# Designing a minibinder against a Moraxella UPF0033 domain-containing protein

The target is a UPF0033 domain-containing protein from Moraxella.

Target sequence: MPHTLFDSVDTAEQSLLEQALTQAVATHGLDMATVSHFFDARHLPCPMPLLKAKLTLRLVADGHALYLIATDKNSQHDLVAFCQKNGHSVHAWQSGQDDAMLYHFLIFKSSSNQSQPKHFYKFYQA

Starting binder sequence: SEELIRQFEALAARLTPDQRRDFRAEFMRLFRAYMDLRRRKAIAGDSEEGRRLQEAIEDIEETFEEFFGRIRRVIQ

A model of the two together, with the target as the first chain:
Amino acid sequence: MPHTLFDSVDTAEQSLLEQALTQAVATHGLDMATVSHFFDARHLPCPMPLLKAKLTLRLVADGHALYLIATDKNSQHDLVAFCQKNGHSVHAWQSGQDDAMLYHFLIFKSSSNQSQPKHFYKFYQA
Amino acid sequence: SEELIRQFEALAARLTPDQRRDFRAEFMRLFRAYMDLRRRKAIAGDSEEGRRLQEAIEDIEETFEEFFGRIRRVIQ
């Protein structure tokens, strides 16, 4: 786990986020060392959490993960759909209640060149 | 950029007033981010920062396509 993963949030929240991420990693049998990026998308309305996930994932190496949190209800559908379309593995969960609901996403970046018919897409684009 | 506005307005004309208001708010948030990135790219030119900004512009353009697709599905 990078020492600076949660530098963008205050110290009390860092502890809570570390707990949440550690639990999710343990629950799904994942490797904490692969979580290389974090993005705080709280208070961003639709479709901005999706856009920020796309932008941040460009910085994430193949086989590494982005941890993202959001408060916008539509982000769960948007981010899961985006991950499915692009072959990224995603673990999504919620914490809190009602008006304090927090949406969590652990997104593993995948390069699926061999799993998609790339020559058809390139031909169609040209 | 005028093409994105024309494309949105053509679709929005086919929405209910409530749908139009909500989709317009989403469009404007995305459009403001797009215009900011384009202004920054014009300043940065062909630098390394400019290349990173160009990638971000492409991500937003893809997000516009997905956004327009959502509106078309609602119209149907």
């Amino acid at each position: 786990m990078p020492h600076t993963l949660f530098d963008s949030v205050d110290t009390a929240e860092q502890s809570l986020l570390e707990q949440a991420l550690t639990q999710a990693v343990a629950t799904h049998g994942l490797d904490m060392a692969t979580v290389s990026h974090f993005f705080d998308a709280r208070h961003l309305p639709c479709p901005m959490p999706l856009l920020k996930a796309k932008l941040t994932l460009r910085l994430v190496a193949d086989g590494h993960a982005l941890y993202l949190i959001a408060t916008d209800k539509n982000s769960q559908h948007d981010l899961v759909a985006f991950c499915q379309k692009n072959g990224h593995s995603v673990h999504a969960w919620q914490s809190g209640q009602d008006d304090a609901m927090l949406y969590h996403f652990l997104i593993f970046k995948s390069s699926s060149n061999q799993s998609q018919p790339k020559h058809f897409y390139k031909f169609y684009q040209a | 950029s005028e093409e994105l506005i024309r494309q949105f307005e053509a679709l929005a004309a086919r929405l209910t007033p409530d749908q139009r208001r909500d989709f317009r708010a989403e469009f404007m948030r995305l459009f403001r981010a797009y215009m900011d990135l384009r202004r920054r790219k014009a300043i940065a030119g062909d630098s390394e920062e400019g290349r990173r900004l160009q990638e971000a512009i492409e991500d937003i353009e893809e997000t516009f396509e997905e956004f327009f697709g959502r509106i078309r599905r609602v119209i149907q």

All structures and binding outcomes described here come from computation, not measurement.

## Helices 2 and 3 and their charged side chains

What does p.Glu55Leu do on binder helix 3, where the glutamate rests against target Arg58?

The variant ranks worse than the starting design, and no reliable bound arrangement is predicted. Losing a negative charge beside the arginine may be the cost in this setting.

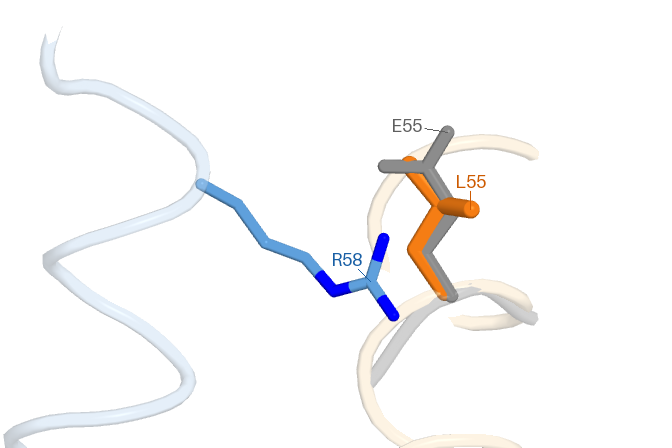
The p.Glu55Leu site beside target Arg58, with the old side chain in gray, the new one in orange and the target's residues in blue. The close-ups each come from a single predicted structure, whose polar contacts are dashed; a bond that most other predictions lack is treated as absent in the text.

Binder Ala33, on helix 2, only grazes target Met48 and Leu51. How does p.Ala33Lys fare?

It is computed to be highly unfavorable, leaving the binder's placement uncertain. A long, charged side chain probably fits poorly against these nonpolar residues, which cannot replace the water it would have to shed.

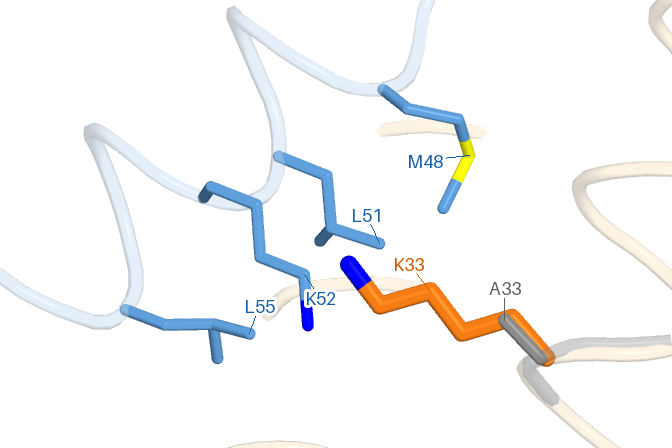
The p.Ala33Lys site with target Met48, Leu51, Lys52 and Leu55.

Binder Arg24, also on helix 2, makes no lasting contact with the target. What follows from p.Arg24Leu?

A much weaker binder is expected, and the complex cannot be modelled with confidence. Interface contacts do not explain this result, though an effect on the binder's own fold is possible.

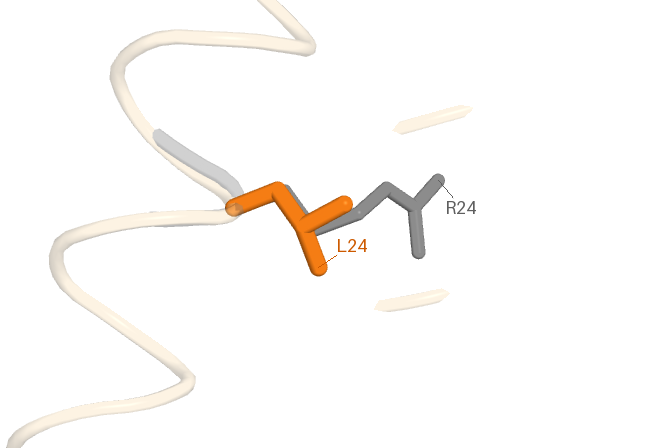
The p.Arg24Leu site, with no target residue near enough to show.

On helix 2, binder Arg29 lies against target Pro45 and Met48 and hydrogen-bonds to the backbone of Cys46. What happens with p.Arg29Met?

The modelled interaction gets weaker, with no well-defined binding position. Methionine offers a long nonpolar chain but cannot donate that hydrogen bond, which may account for the loss.

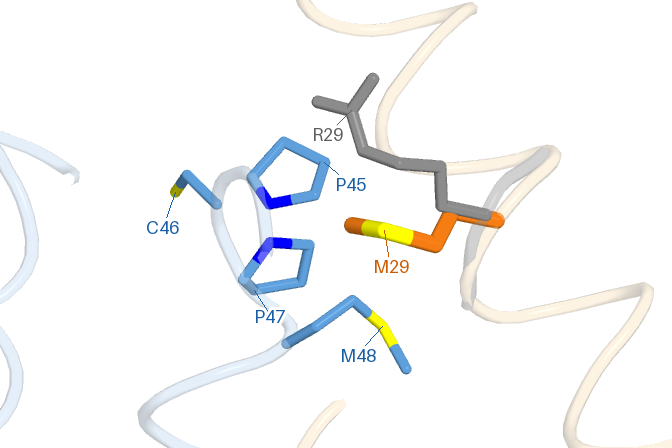
The p.Arg29Met site with target Pro45, Cys46, Pro47 and Met48.

On helix 3, binder Asp59 touches target Lys54, Leu55 and Arg58, forming a salt bridge with the last, while binder Glu66 pairs with target Lys54 and Lys85. How do p.Asp59Tyr and p.Glu66Thr perform together?

The pair ranks far worse and yields no convincing complex, so the starting sequence remains the best design so far. Removing two acids from a positively charged surface could be responsible, but this round cannot separate their effects.

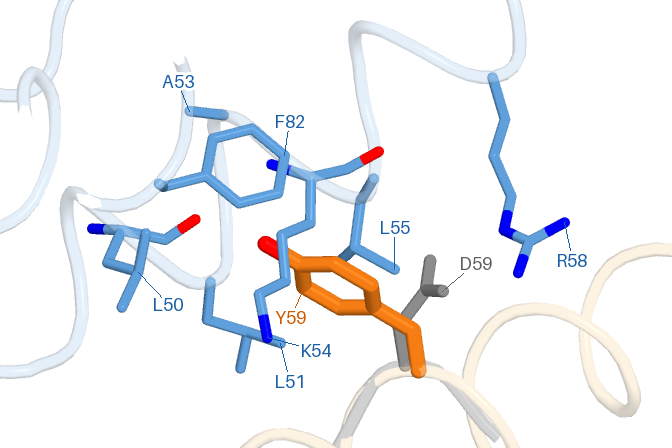
The p.Asp59Tyr site with nearby target residues including Lys54, Leu55 and Arg58.

## Helix 3 beside target Leu50, Phe82 and Lys85

What if p.Glu66Ile alone replaces the binder glutamate that bridges to target Lys54 and Lys85?

The modelled interaction gets stronger, and this becomes the best design so far. Ile66 settles against target Leu50, Asp78, Ala81 and Phe82. Binder Asp59 gains a salt bridge to target Lys54, and binder Glu62 now lies against both lysines, although binder Thr63 loses its hydrogen bond to Lys54. Covering a mostly nonpolar patch seems worth more than the old charge pairs, especially with neighboring acids available to the lysines.

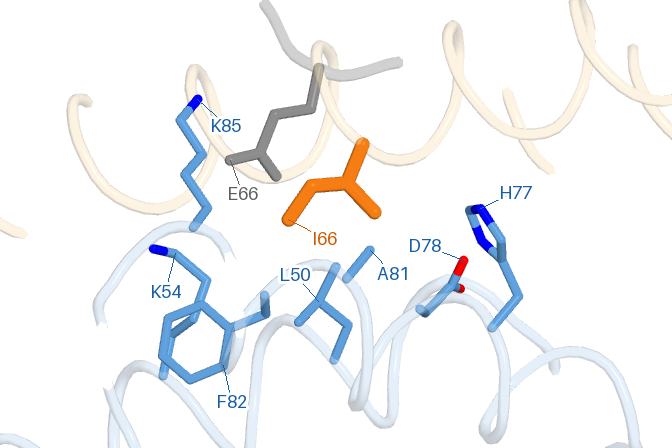
The p.Glu66Ile site with target residues including Leu50, Lys54, Asp78, Ala81, Phe82 and Lys85.

With binder Ile66 touching target Leu50, Asp78, Ala81 and Phe82, how does p.Ile66Phe compare?

It ranks worse, so isoleucine stays. The ring keeps target Leu50, Ala81 and Phe82 but trades Asp78 for Lys85. Binder Asp59 loses its salt bridge to target Lys54. Binder Glu62 exchanges packing against target Lys85 for a salt bridge and loses a hydrogen bond to target Asn86. The larger side chain may unsettle these neighboring polar contacts.

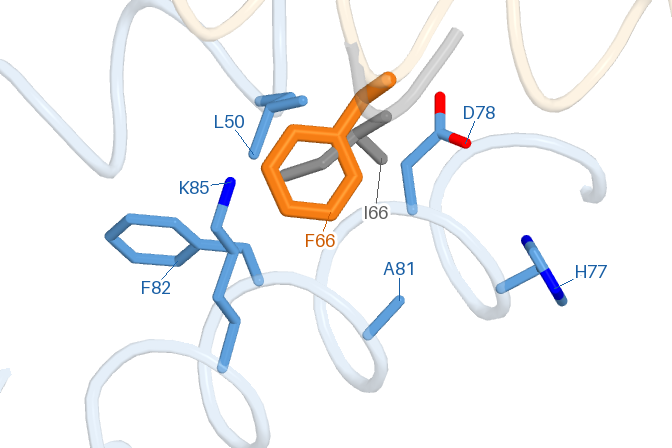
The p.Ile66Phe site with target Leu50, His77, Asp78, Ala81, Phe82 and Lys85.

## The target's Pro45–Pro47 loop and neighboring helices

Binder Arg29 contacts target Pro45, Met48 and the Cys46 backbone, while binder Glu55 now both touches and forms a salt bridge with target Arg58. What comes of combining p.Arg29Tyr and p.Glu55Ser?

This variant is expected to be a much weaker binder, and its position on the target is unresolved. Tyrosine may fail to reproduce arginine's hydrogen-bond geometry, and serine has neither glutamate's charge nor its reach. Either mutation, or both, could be to blame.

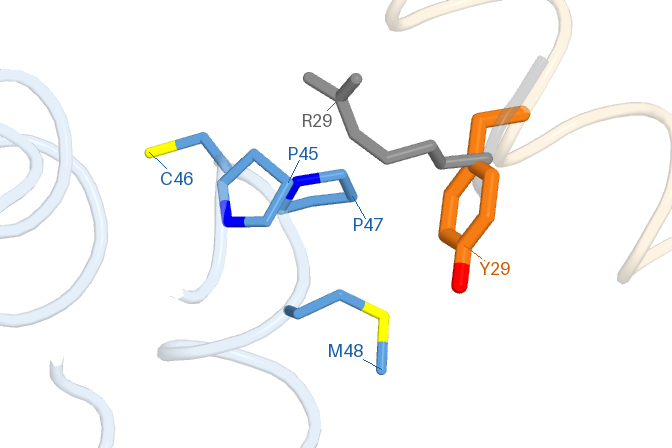
The p.Arg29Tyr site with target Pro45, Cys46, Pro47 and Met48.

Binder Leu30, on helix 2, leans on target Pro47. What is the effect of p.Leu30Val?

The mutation is computed to be unfavorable. Valine still reaches Pro47, but the binder shifts, bringing its Glu26 near the like-charged target Asp78. Binder Thr63 gains contact with target Leu51, while binder Glu55, Asp59 and Glu62 lose their packing against target Arg58, Leu55 and Lys54, respectively. Leucine's extra length may set a spacing that suits both helices.

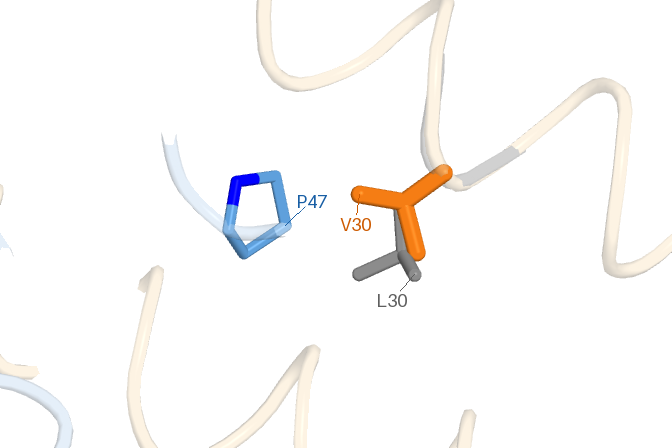
The p.Leu30Val site beside target Pro47.

How does p.Ile66Val fare where the binder's isoleucine covers target Leu50, Asp78, Ala81 and Phe82?

It ranks far worse, with no dependable bound structure. Valine is only one carbon smaller, but it may leave the patch underfilled. Taken with the phenylalanine result, this suggests that size and shape matter as well as nonpolar character.

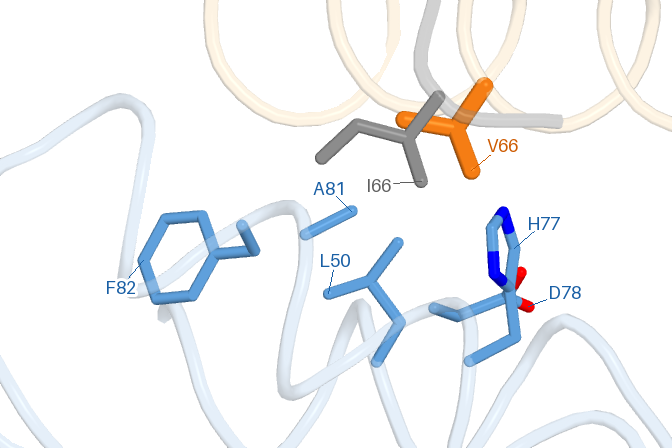
The p.Ile66Val site with target Leu50, His77, Asp78, Ala81 and Phe82.

Binder Glu26, on helix 2, sits against target Cys46 and Pro47, and binder Glu55 pairs with target Arg58. What do p.Glu26Gln and p.Glu55Leu do together?

A stronger binder is expected, and both mutations join Ile66 in the best design so far. Gln26 keeps the loop contacts, and binder Leu55 lies along Arg58 without a salt bridge. A neutral amide may suit a position not far from target Asp78. Although p.Glu55Leu alone ranks worse in the starting design, that design lacks Ile66, so the gain cannot be assigned to glutamine alone.

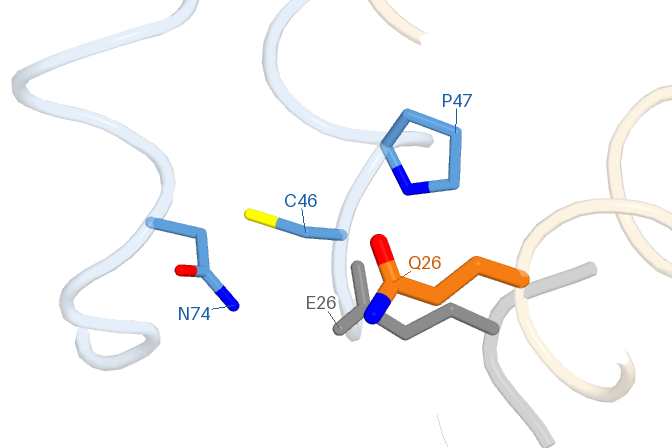
The p.Glu26Gln site with target Cys46, Pro47 and Asn74.

Binder Ala13 lies on helix 1 and has no consistent target contact. What does p.Ala13Pro bring?

The design ranks worse. Proline makes no consistent contact either, so the cause is probably indirect: its ring constrains the backbone and removes a hydrogen-bond donor, which may distort helix 1.

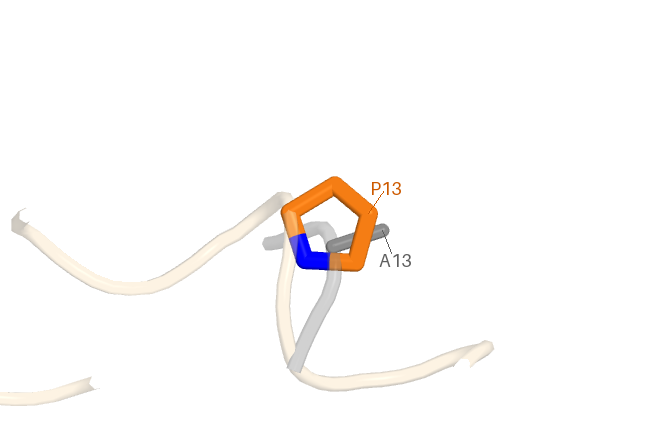
The p.Ala13Pro site, with no target residue close enough to draw.

Binder Arg29 still touches target Pro45 and Met48 and bonds to the Cys46 backbone. How does p.Arg29Gln compare?

The modelled interaction weakens. Glutamine retains the packing but not the hydrogen bond. Binder Thr63 and Phe67 gain contact with target Pro47, while binder Glu62, Glu65 and Ile66 lose their links to target Asn86, Lys85 and Phe82, respectively. As with the other replacements here, arginine's combination of reach and hydrogen bonding appears hard to match.

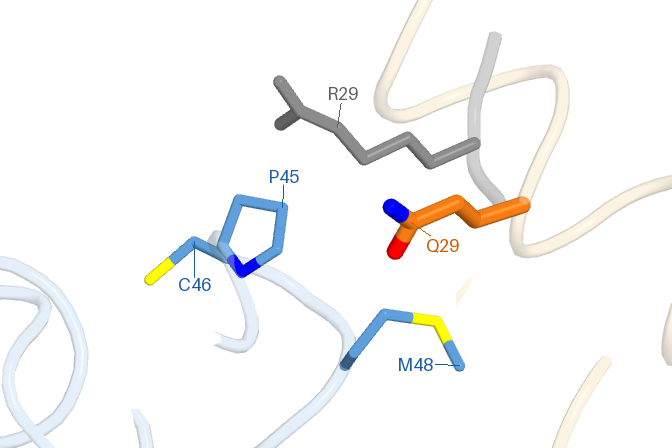
The p.Arg29Gln site with target Pro45, Cys46 and Met48.

## The target helix from Leu50 to Arg58

Binder Asp59 lies against target Lys54, Leu55 and Arg58, bridging to the arginine, and binder Ile66 currently touches target Leu50 and Phe82. What results from p.Asp59Leu with p.Ile66Tyr?

The combination is computed to be strongly unfavorable. Leu59 keeps the same neighbors without the salt bridge, and Tyr66 touches target Leu50 and Ala81 but not Phe82. Binder Glu62 loses its packing against target Lys54 and its hydrogen bond to Asn86, and binder Arg70 comes away from target His77. Lost charge pairing and an oversized ring are both plausible causes.

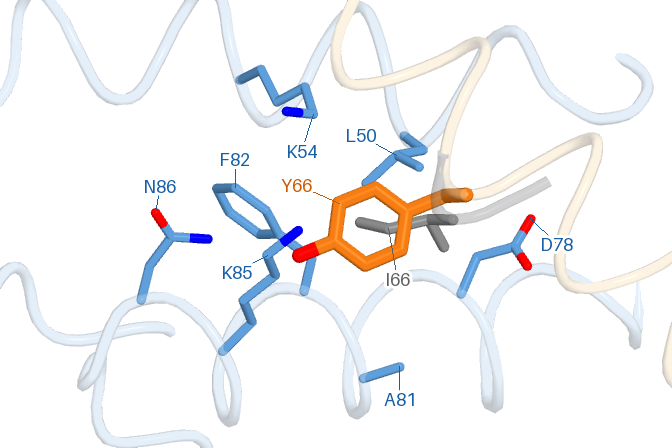
The p.Ile66Tyr site with target residues including Leu50, Lys54, Ala81, Phe82 and Asn86.

What happens when p.Asp59Arg alone replaces the binder aspartate beside target Lys54, Leu55 and Arg58?

The modelled interaction becomes much weaker, and no clear binding arrangement emerges. A positive charge here would probably repel both Lys54 and Arg58. Every variant that removes Asp59 ranks far worse, consistent with a preference for an acid, though only this round changes it alone.

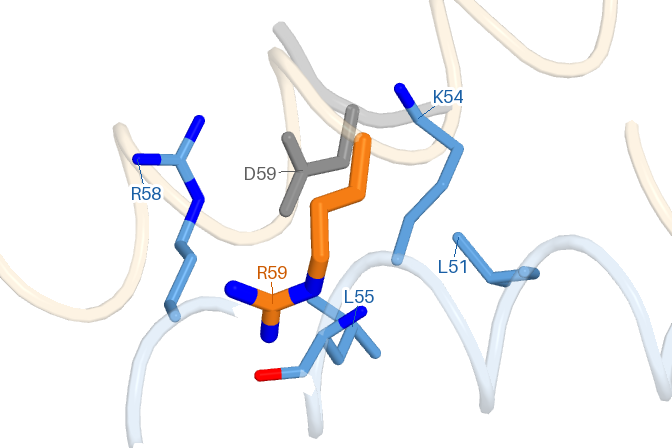
The p.Asp59Arg site with target Leu51, Lys54, Leu55 and Arg58.

Binder Leu37, on helix 2, has no persistent contact with the target. How does p.Leu37Phe fare?

It ranks better and is carried into the best design so far. Phenylalanine also lacks a persistent target contact, so the interface offers no direct explanation. The ring may improve packing within the binder.

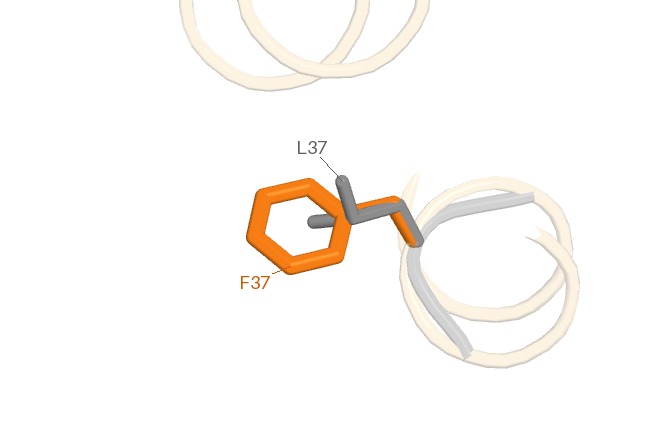
The p.Leu37Phe site, with no target residue near enough to appear.

Binder Ile60, on helix 3, presses against target Leu51. What does p.Ile60Ala do?

The variant is expected to be a much stronger binder, and the mutation is kept. Alanine only brushes Leu51, but binder Phe37 now rests against that leucine. Trimming position 60 probably makes room for the ring and the target to meet. The benefit may therefore depend on Phe37, since alanine is not tested without it.

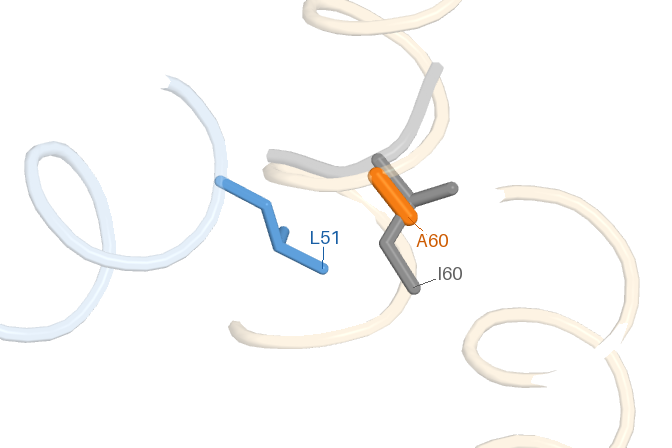
The p.Ile60Ala site beside target Leu51.

## The whole interface

The overall best design carries p.Glu26Gln, p.Leu37Phe, p.Glu55Leu, p.Ile60Ala and p.Glu66Ile. It ranks far better than the start, and its interface is predicted with confidence.

Final binder sequence: SEELIRQFEALAARLTPDQRRDFRAQFMRLFRAYMDFRRRKAIAGDSEEGRRLQLAIEDAEETFEIFFGRIRRVIQ

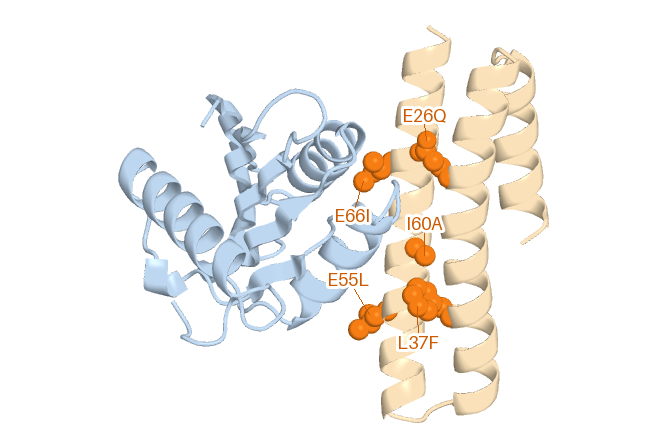
The whole final complex, with the target in pale blue, the binder in pale orange and the side chains that differ from the start as orange spheres.

The predictions favor closely fitted nonpolar side chains over the target's hydrophobic surface. Binder Ile66 suits the patch around target Leu50, Ala81 and Phe82 better than glutamate, valine or phenylalanine. At target Leu51, the preferred arrangement combines the binder's aromatic Phe37 with a small Ala60.

Along the target's Pro45–Pro47 loop, they favor binder Arg29 for packing and a backbone hydrogen bond, with Leu30 beside it. Neutral binder Gln26 at this loop and binder Leu55 against target Arg58 are supported only as a pair.

Complementary charges surround these contacts in the final model. Binder Asp59 pairs with target Lys54 and Arg58, binder Glu62 with target Lys54 and Lys85, and binder Glu65 with Lys85. Binder Arg70 bridges to target Asp78, and binder Arg73 hydrogen-bonds to target His77. Of these binder positions, only 59 is tested by mutation.

The predictions argue against a positive charge at binder position 33 or 59, a shorter side chain at 30, and replacement of Arg29. Away from the interface, they favor keeping binder Arg24 and avoiding proline at position 13.